# Engineering a nanobody against dihydrodipicolinate reductase

The target was dihydrodipicolinate reductase from Rhodobacterales.

Target sequence: MKLSGFLKALAVGITLTVPAMAQQVGRITSEEVFRAYALNRLWLADGGQVEIFADGRLRADWGGRILNAQWQWDAQRQMMCREGDFDGAARPYECQIISLTETGMSISRFEGRGPTFRFVEAVE

Starting nanobody, numbered sequentially rather than by an antibody scheme: DVQLVESGGGLVQAGGSLGLSCAASGTTISGEYMGWYRQAPGKQREMVATSGPDGSTDYADSAKGRFTISRDNAKNTVYLQMNSLKPEDTAVYYCNYYSARSSFWLNDYWGQGTQVTVSS

Structure prediction before any mutation:
Amino acid sequence: MKLSGFLKALAVGITLTVPAMAQQVGRITSEEVFRAYALNRLWLADGGQVEIFADGRLRADWGGRILNAQWQWDAQRQMMCREGDFDGAARPYECQIISLTETGMSISRFEGRGPTFRFVEAVE
Amino acid sequence: DVQLVESGGGLVQAGGSLGLSCAASGTTISGEYMGWYRQAPGKQREMVATSGPDGSTDYADSAKGRFTISRDNAKNTVYLQMNSLKPEDTAVYYCNYYSARSSFWLNDYWGQGTQVTVSS
């Protein structure tokens, strides 16, 4: 009996392969993983794009309307949280669930109680 | 243009009750995300209660058993009934709207807030 993907061994002693790719799918629960996989990439959605920077900036562009925000990781919530300005309107502090998907990333707004939006990484 | 107007805030004694209302215009709330958030001085805004497009509700742990979110689609209004109020419930309470059909992840709207003050 064998799985080739890898996490830590399950309770039954089965050898699990935990390649970096298997770790990339699912909810991001630590700042280390968030920084490794979400930062410094251009994330695309229908009609817009998002970039999350190591220096704490988050920038989104949706049809020429610009979000300029600061982000931080909340370890207790296991969420990325941001506060900023969108097209001149204040956007209050909000924590969001970040997940890696087979095609990119998803963001679930309002601590996961709101809608989920999917993004793909821009390719050259 | 979407507008949300909160009302019903005020001063209330600890242990008392207060009902908040949020009237929406410029959209219909049926089938959309609605919520109540609060912000105490020097603190970040936090979720209190949400009502999803399917009518499901969710509550912060601090609100469970004491607060009830509801809506009246015919009046285009969402409510927060607050019972057993405590001084730590003192905050500005904000109504929030987001369209369930929007592909735009930053298309949320907020009211101006209504102050709730709970005296000991």
């Amino acid at each position: 009996m064998k799985l080739s993907g890898f996490l830590k061994a399950l309770a039954v002693g089965i050898t699990l392969t935990v390649p970096a790719m298997a770790q990339q799918v699912g909810r991001i629960t630590s700042e280390e993983v968030f920084r490794a996989y979400a930062l410094n990439r251009l994330w695309l959605a229908d009609g817009g794009q998002v970039e999350i920077f190591a220096d704490g900036r988050l920038r989104a562009d949706w049809g020429g309307r610009i979000l300029n925000a600061q982000w931080q990781w909340d370890a207790q919530r296991q969420m990325m949280c941001r506060e900023g300005d969108f097209d001149g309107a204040a956007r209050p502090y909000e924590c969001q669930i970040i997940s890696l998907t087979e095609t990119g990333m998803s963001i679930s707004r309002f601590e996961g109680r709101g809608p989920t939006f999917r993004f793909v990484e821009a390719v050259e | 243009d979407v507008q949300l107007v909160e009302s019903g805030g005020g001063l209330v004694q600890a242990g008392g009750s207060l009902g908040l209302s949020c009237a929406a215009s410029g959209t219909t709330i049926s089938g959309e995300y609605m919520g109540w958030y609060r912000q105490a001085p020097g603190k970040q805004r936090e979720m209190v209660a949400t009502s999803g497009p399917d009518g499901s509700t969710d509550y912060a742990d601090s609100a469970k058993g004491r607060f009830t979110i509801s809506r009246d689609n015919a009046k285009n209004t969402v409510y927060l009934q607050m019972n057993s109020l405590k001084p730590e419930d003192t905050a500005v309470y904000y109504c929030n709207y987001y369209s369930a059909r929007s592909s735009f992840w930053l298309n949320d709207y907020w009211g101006q807030g209504t102050q709730v003050t709970v005296s000991s």

All structures and changes in binding described here were computed, and none was confirmed by measurement.

## 1. Y98D, S103Y and F104L

In the Y98D/S103Y/F104L mutant, the predicted interaction with the target was greatly weakened. In the parent, here the starting nanobody, Y98 in CDR3 lay against target F110 and P115, F104 rested on target W62 and F86, and S103 only grazed the surface.

The mutant could not be placed reliably on the target, so its contacts were unknown. Putting a charged aspartate beside two nonpolar residues was a plausible cost, although its effect could not be separated from the others. The parent was kept.

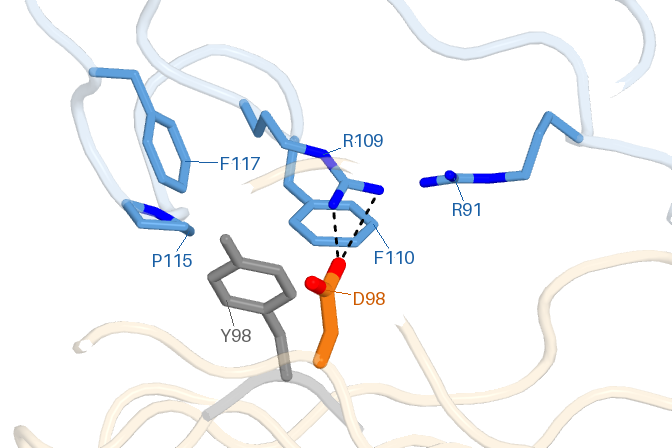
Y98D near target F110, P115 and F117, with the old side chain in gray, the new one in orange and target residues in blue. Here and below, any dashes link polar atoms that lie close in one sampled model; some don't hold up in repeat predictions, and the text doesn't count them.

## 2. Y33G and D108Y

For Y33G with D108Y, the computed binding outlook was strongly negative. The parent's Y33, in CDR1, covered target G114 and P115, while its D108, in CDR3, formed salt bridges with target R91 and R109 and touched F110.

No dependable binding position emerged for the mutant, and it was discarded. Glycine has no side chain to lay against a proline, and tyrosine has no negative charge to offer arginines, so either substitution could have hurt.

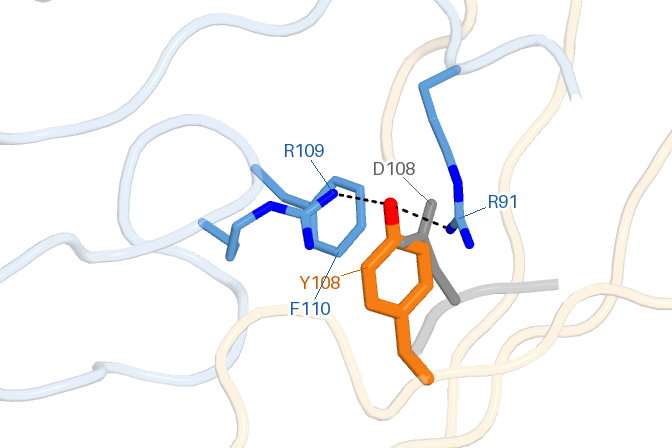
D108Y beside target R91, R109 and F110.

## 3. D58R and D108W

After D58R and D108W, predicted binding was sharply reduced. Both aspartates had paired with target arginines: D58, in CDR2, with R113, and D108 with R91 and R109.

The modelled complex was too uncertain to show new contacts. Chemically, one substitution turned an attraction into a possible repulsion, and the other replaced a small acid with a bulky neutral ring system. Neither was carried forward.

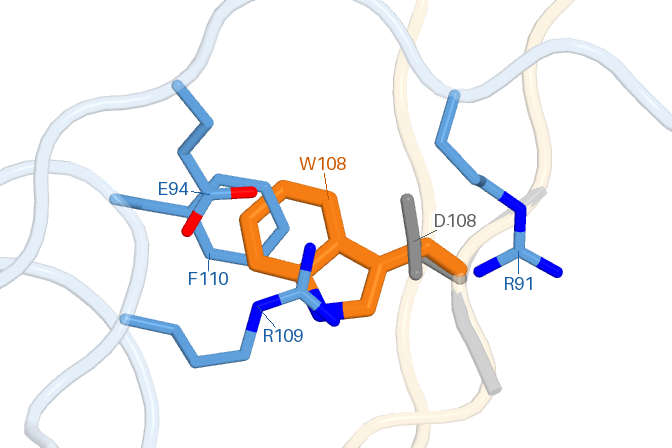
D108W, with the mutant laid onto the parent's pose, near target R91, E94, R109 and F110.

## 4. S102I and S103F

The S102I/S103F mutant was one to drop, as it was predicted to bind worse. These CDR3 serines sat at the fringe of the interface, S102 brushing target F117 and S103 brushing target D46, W62 and F117.

Afterward, I102 made no lasting contact and F103 only skimmed target W62 and F117. The larger side chains seemingly added hydrophobic surface without finding anywhere to bury it.

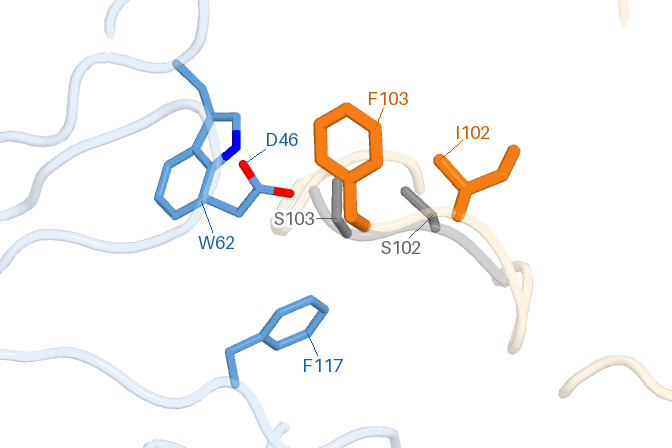
S102I and S103F alongside target D46, W62 and F117.

## 5. Y33M and N107S

Y33M and N107S, applied to the parent, yielded a looser predicted binder. Y33 had rested on target G114 and P115, whereas N107 in CDR3 had scarcely reached target R109.

The mutant's placement was uncertain, and the parent stayed. Flexible methionine may have been a poor replacement for a flat ring against glycine and proline, but a contribution from N107S could not be excluded.

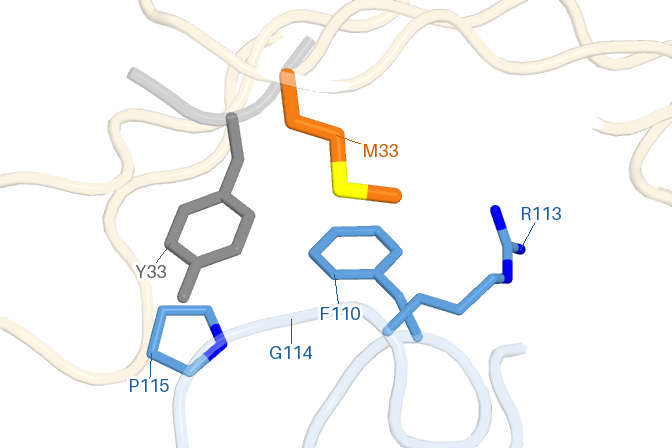
Y33M near target F110, R113, G114 and P115.

## 6. Y98K and D108G

In the Y98K/D108G mutant, the modelled interaction was much weaker. The substitutions removed both the ring that lay on target F110 and P115 and the acid that paired with target R91 and R109.

No trustworthy pose was found, and the mutant was set aside. Adding a lysine while removing an aspartate made CDR3 more positive, probably a poor match for this arginine-rich surface.

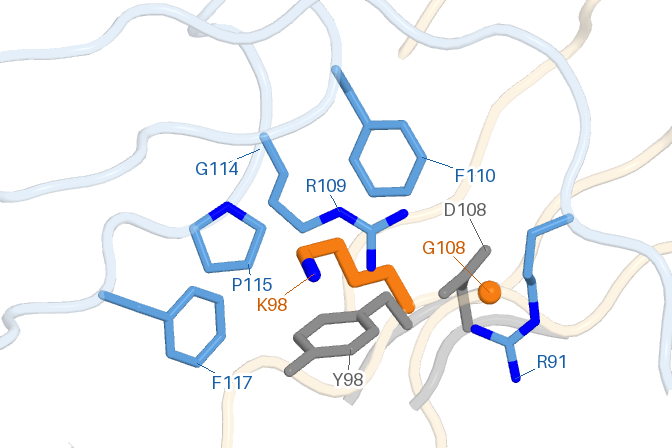
Y98K and D108G, superimposed on the parent's pose, with target R91, R109, F110 and P115.

## 7. N96M and D108Q

The predicted binding outlook for N96M with D108Q was very poor. The parent's N96, in CDR3, had made only glancing contact with target F110, while D108 engaged target R91 and R109.

Glutamine can form hydrogen bonds but not salt bridges, and this mutant also lacked a reliable pose and was rejected. Tyrosine, tryptophan, glycine and glutamine at binder position 108 had all accompanied large losses. That suggested the charge mattered, although none was tested alone.

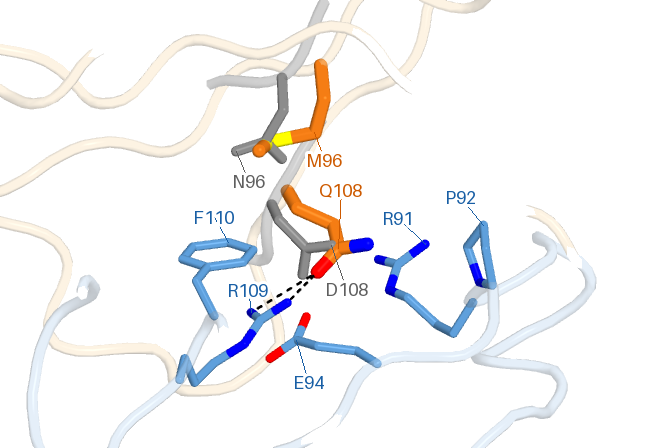
N96M and D108Q among target R91, P92, E94, R109 and F110.

## 8. Y33D, Y98W and L106R

Following Y33D, Y98W and L106R, computed binding fell steeply. The parent's two tyrosines had both touched target P115. Its L106, in CDR3, had nestled against target L67 and F86 and made a backbone hydrogen bond to target R91.

The new contacts could not be resolved. Charges at two sites of nonpolar packing were likely unfavorable, which left the effect of Y98W unclear. The parent was retained.

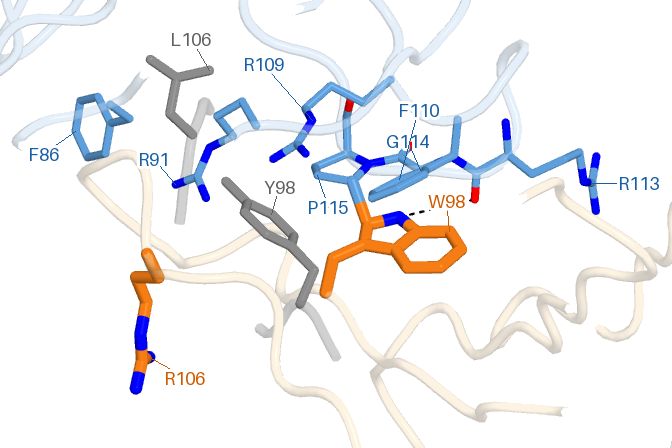
Y98W and L106R near target F86, R91, R109, F110 and P115.

## 9. Y33L, S103T and L106G

The Y33L/S103T/L106G mutant was dropped, with weaker binding predicted. L33 touched target F110 instead of G114 and P115, and T103 remained as peripheral as the serine had been.

G106 kept the backbone hydrogen bond to target R91 but lost the packing against L67 and F86. Binder D108 gained some packing against target R91, apparently too little to make up for the lost side-chain contacts.

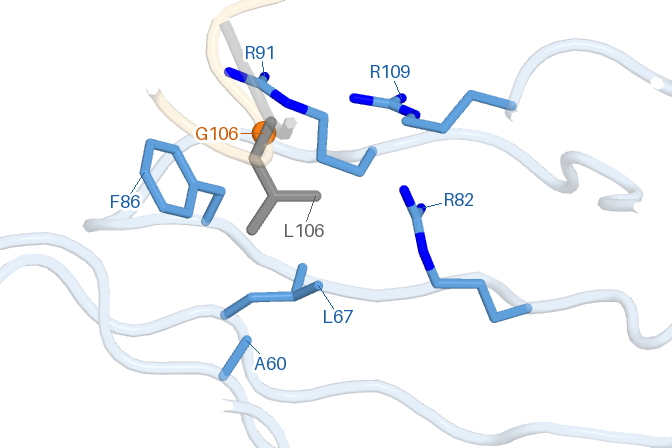
L106G with target A60, L67, F86 and R91.

## 10. D58G and L106F

Applied together, D58G and L106F yielded a much tighter predicted binder. F106 kept leucine's contacts with target L67 and F86 and the backbone bond to R91, and also reached target A60, W62, R65 and I66. Nearby, binder S103 gained a backbone hydrogen bond to target W62, F104 met target R65, and W105 met target L58.

G58, however, gave up the salt bridge to target R113, and binder Y37 and D108 lost their packing against target F110. The likeliest reading was that the larger ring filled a mostly hydrophobic patch well enough to outweigh these losses, though L106F was not tested alone. This mutant became the parent.

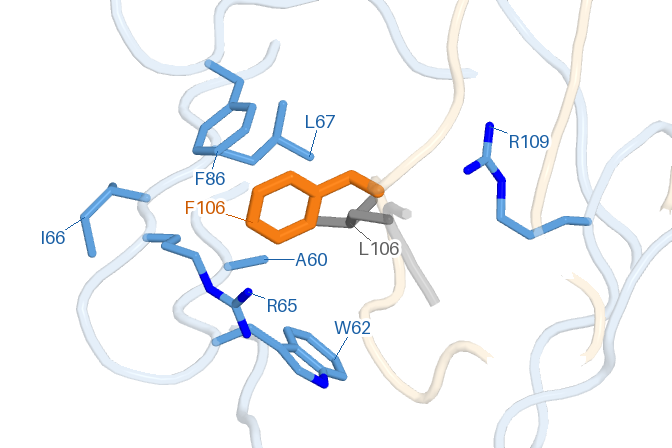
L106F among target A60, W62, R65, I66, L67 and F86.

## 11. Y98F and N107D

In the Y98F/N107D mutant, the predicted interaction was strengthened. F98 lay against target F110, P115 and F117 just as the parent's tyrosine did, so that packing did not need the hydroxyl. Framework residue Y37 regained contact with target F110.

Neither N107 nor D107 touched the target consistently, and the contacts did not clearly explain the gain. Easier burial of phenylalanine, or longer-range attraction between aspartate and the target's arginines, may have helped. Both substitutions were carried forward.

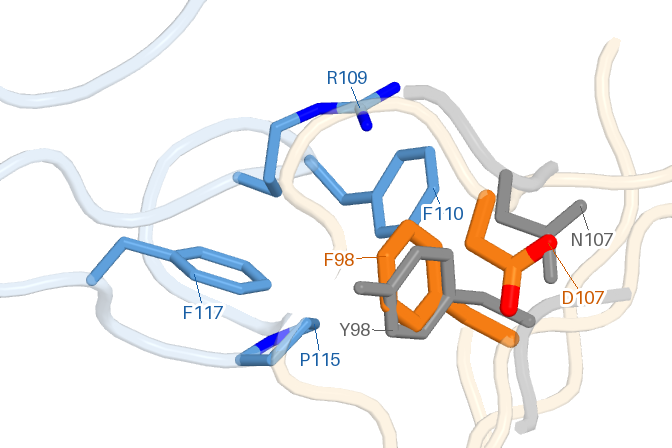
Y98F and N107D near target R109, F110, P115 and F117.

## 12. Y33F and F106W

For Y33F with F106W, the modelled binding outlook was negative. F33 stayed on target G114 and P115 but no longer reached R113. W106 held on to target A60, W62, L67 and F86, yet lost R65, I66 and the backbone hydrogen bond to R91.

Tryptophan may have been too large to sit as phenylalanine had. New contacts from binder N96 and D108 to target F110, and from W105 to target F119, did not compensate, and the parent was kept.

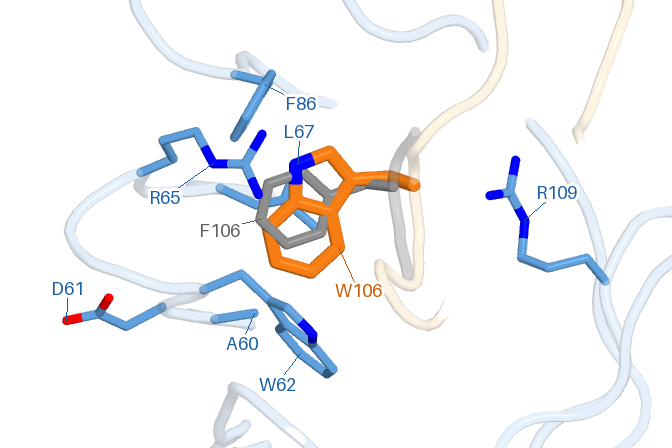
F106W beside target A60, W62, R65, L67 and F86.

## 13. G58D, F104L and W105Y

After G58D, F104L and W105Y, predicted binding improved. Restoring D58 recovered the salt bridge with target R113. L104 kept contact with target W62 and R65, though not F86.

Y105 occupied much the same pocket as tryptophan, lined by target V50, A60, W62, R82, I107, R109 and F117. It lost target L58, but retained the hydrogen bond to Q96 and the backbone bond to R109, and added packing against Q96 and a hydrogen bond to R82. The salt bridge and the extra hydrogen bond were both plausible contributors, and this mutant became the parent. F104L had also appeared in mutant 1, a reminder that a rejected combination can contain a usable substitution.

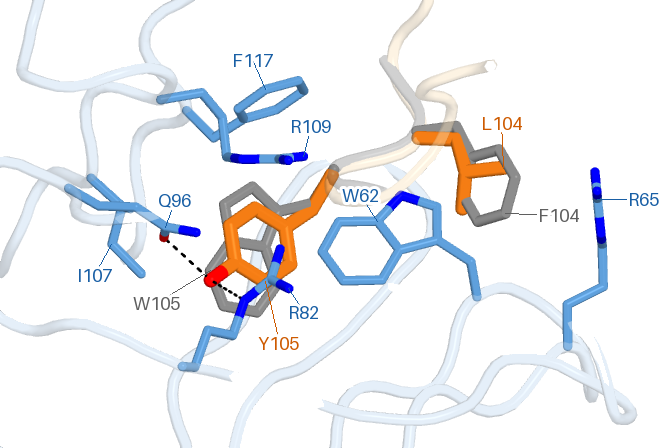
W105Y and F104L with target W62, R65, R82, Q96 and R109.

## 14. D58E and S102Q

The D58E/S102Q mutant was discarded, as it was expected to bind far worse. E58 preserved both the packing and the salt bridge with target R113, and Q102 lost only serine's faint contact with target F117.

These contacts did not account for so large a drop. Glutamate's extra length might have carried a cost, or binder S102 might have helped shape CDR3, which would also fit mutant 4.

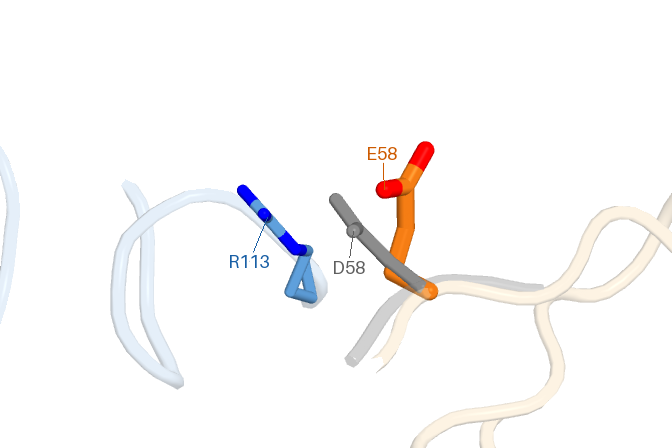
D58E next to target R113.

## 15. F98Y, Y105P and F106L

Introducing F98Y, Y105P and F106L yielded a far looser binder in the prediction. Y98 matched the contacts of F98. P105 kept the backbone bond to target R109 but packed against only W62 and F117, losing the hydrogen bonds to R82 and Q96. L106 gave up target A60, R65 and I66.

Neighbors changed too: binder S103 lost its backbone bond to target W62, L104 its packing there, and D108 its backbone bond to target R91. Shrinking two adjacent anchors, one to a rigid proline, probably unsettled the loop. The parent stayed.

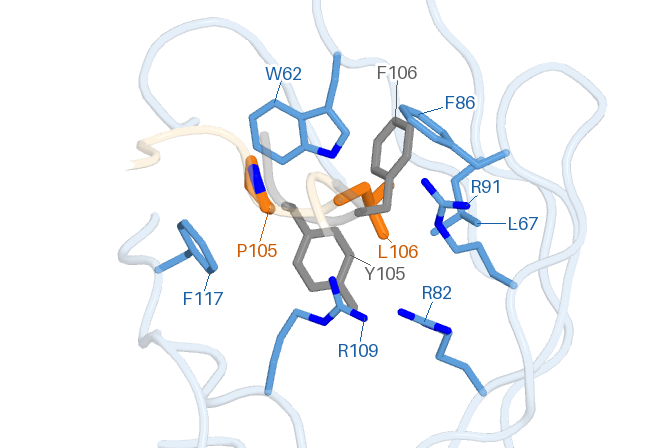
Y105P and F106L near target W62, L67, R82, F86 and F117.

## 16. Y59R, Y105V and D107T

In the Y59R/Y105V/D107T mutant, the computed interaction was greatly weakened. Like proline, V105 retained only target W62, F117 and the backbone bond to R109, which suggested that an underfilled pocket hurt both mutants. Binder F106 also slipped away from target R65 and I66.

R59, in CDR2, lost tyrosine's marginal contact with target R113, while T107 merely grazed target R65, F86 and R91. Binder D108 came close to target E94, a potentially repulsive pairing. The mutant was not kept.

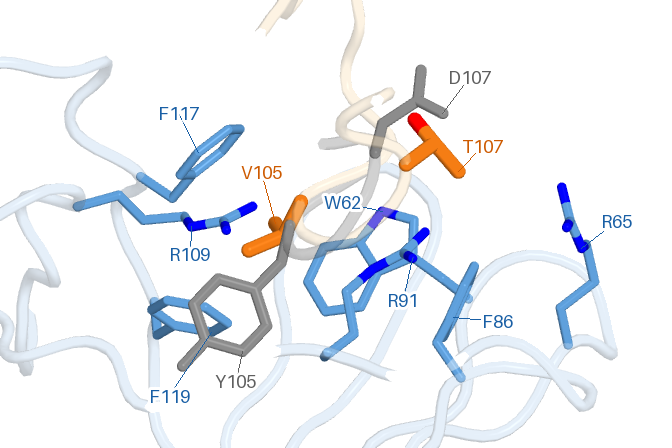
Y105V and D107T with target W62, R65, F86, R91, R109 and F117.

## The resulting design and what the target favors

The best design was mutant 13, which differed from the start by Y98F, F104L, W105Y, L106F and N107D. It was predicted to bind far better than the starting nanobody, with a confidently modelled interface.

Final sequence: DVQLVESGGGLVQAGGSLGLSCAASGTTISGEYMGWYRQAPGKQREMVATSGPDGSTDYADSAKGRFTISRDNAKNTVYLQMNSLKPEDTAVYYCNYFSARSSLYFDDYWGQGTQVTVSS

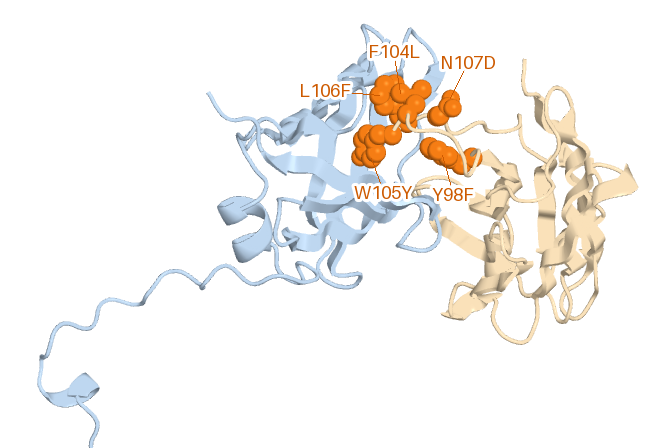
The whole final complex, with the target in pale blue, the binder in pale orange and side chains that differ from the start as orange spheres.

The predictions favored an interface carried by aromatic residues in CDR3. At binder position 105, tyrosine filled a largely hydrophobic pocket while hydrogen bonding to target R82 and Q96. At 106, phenylalanine covered the patch around target W62, L67 and F86 more fully than leucine or tryptophan. Binder F98 and Y33 supplied rings around target P115, and leucine sufficed at 104.

They also favored acids facing the target's arginines: D108 for target R91 and R109, and D58 for target R113. The second pairing appeared more dispensable, since one improved mutant lacked it.

The changes to avoid, according to these predictions, were removing the charge at binder position 108, placing charges at 33, 98 or 106, shrinking 105 or 106 to nonaromatic side chains, and enlarging the serines at 102 and 103. Every mutant combined substitutions, so each of these preferences remained an inference.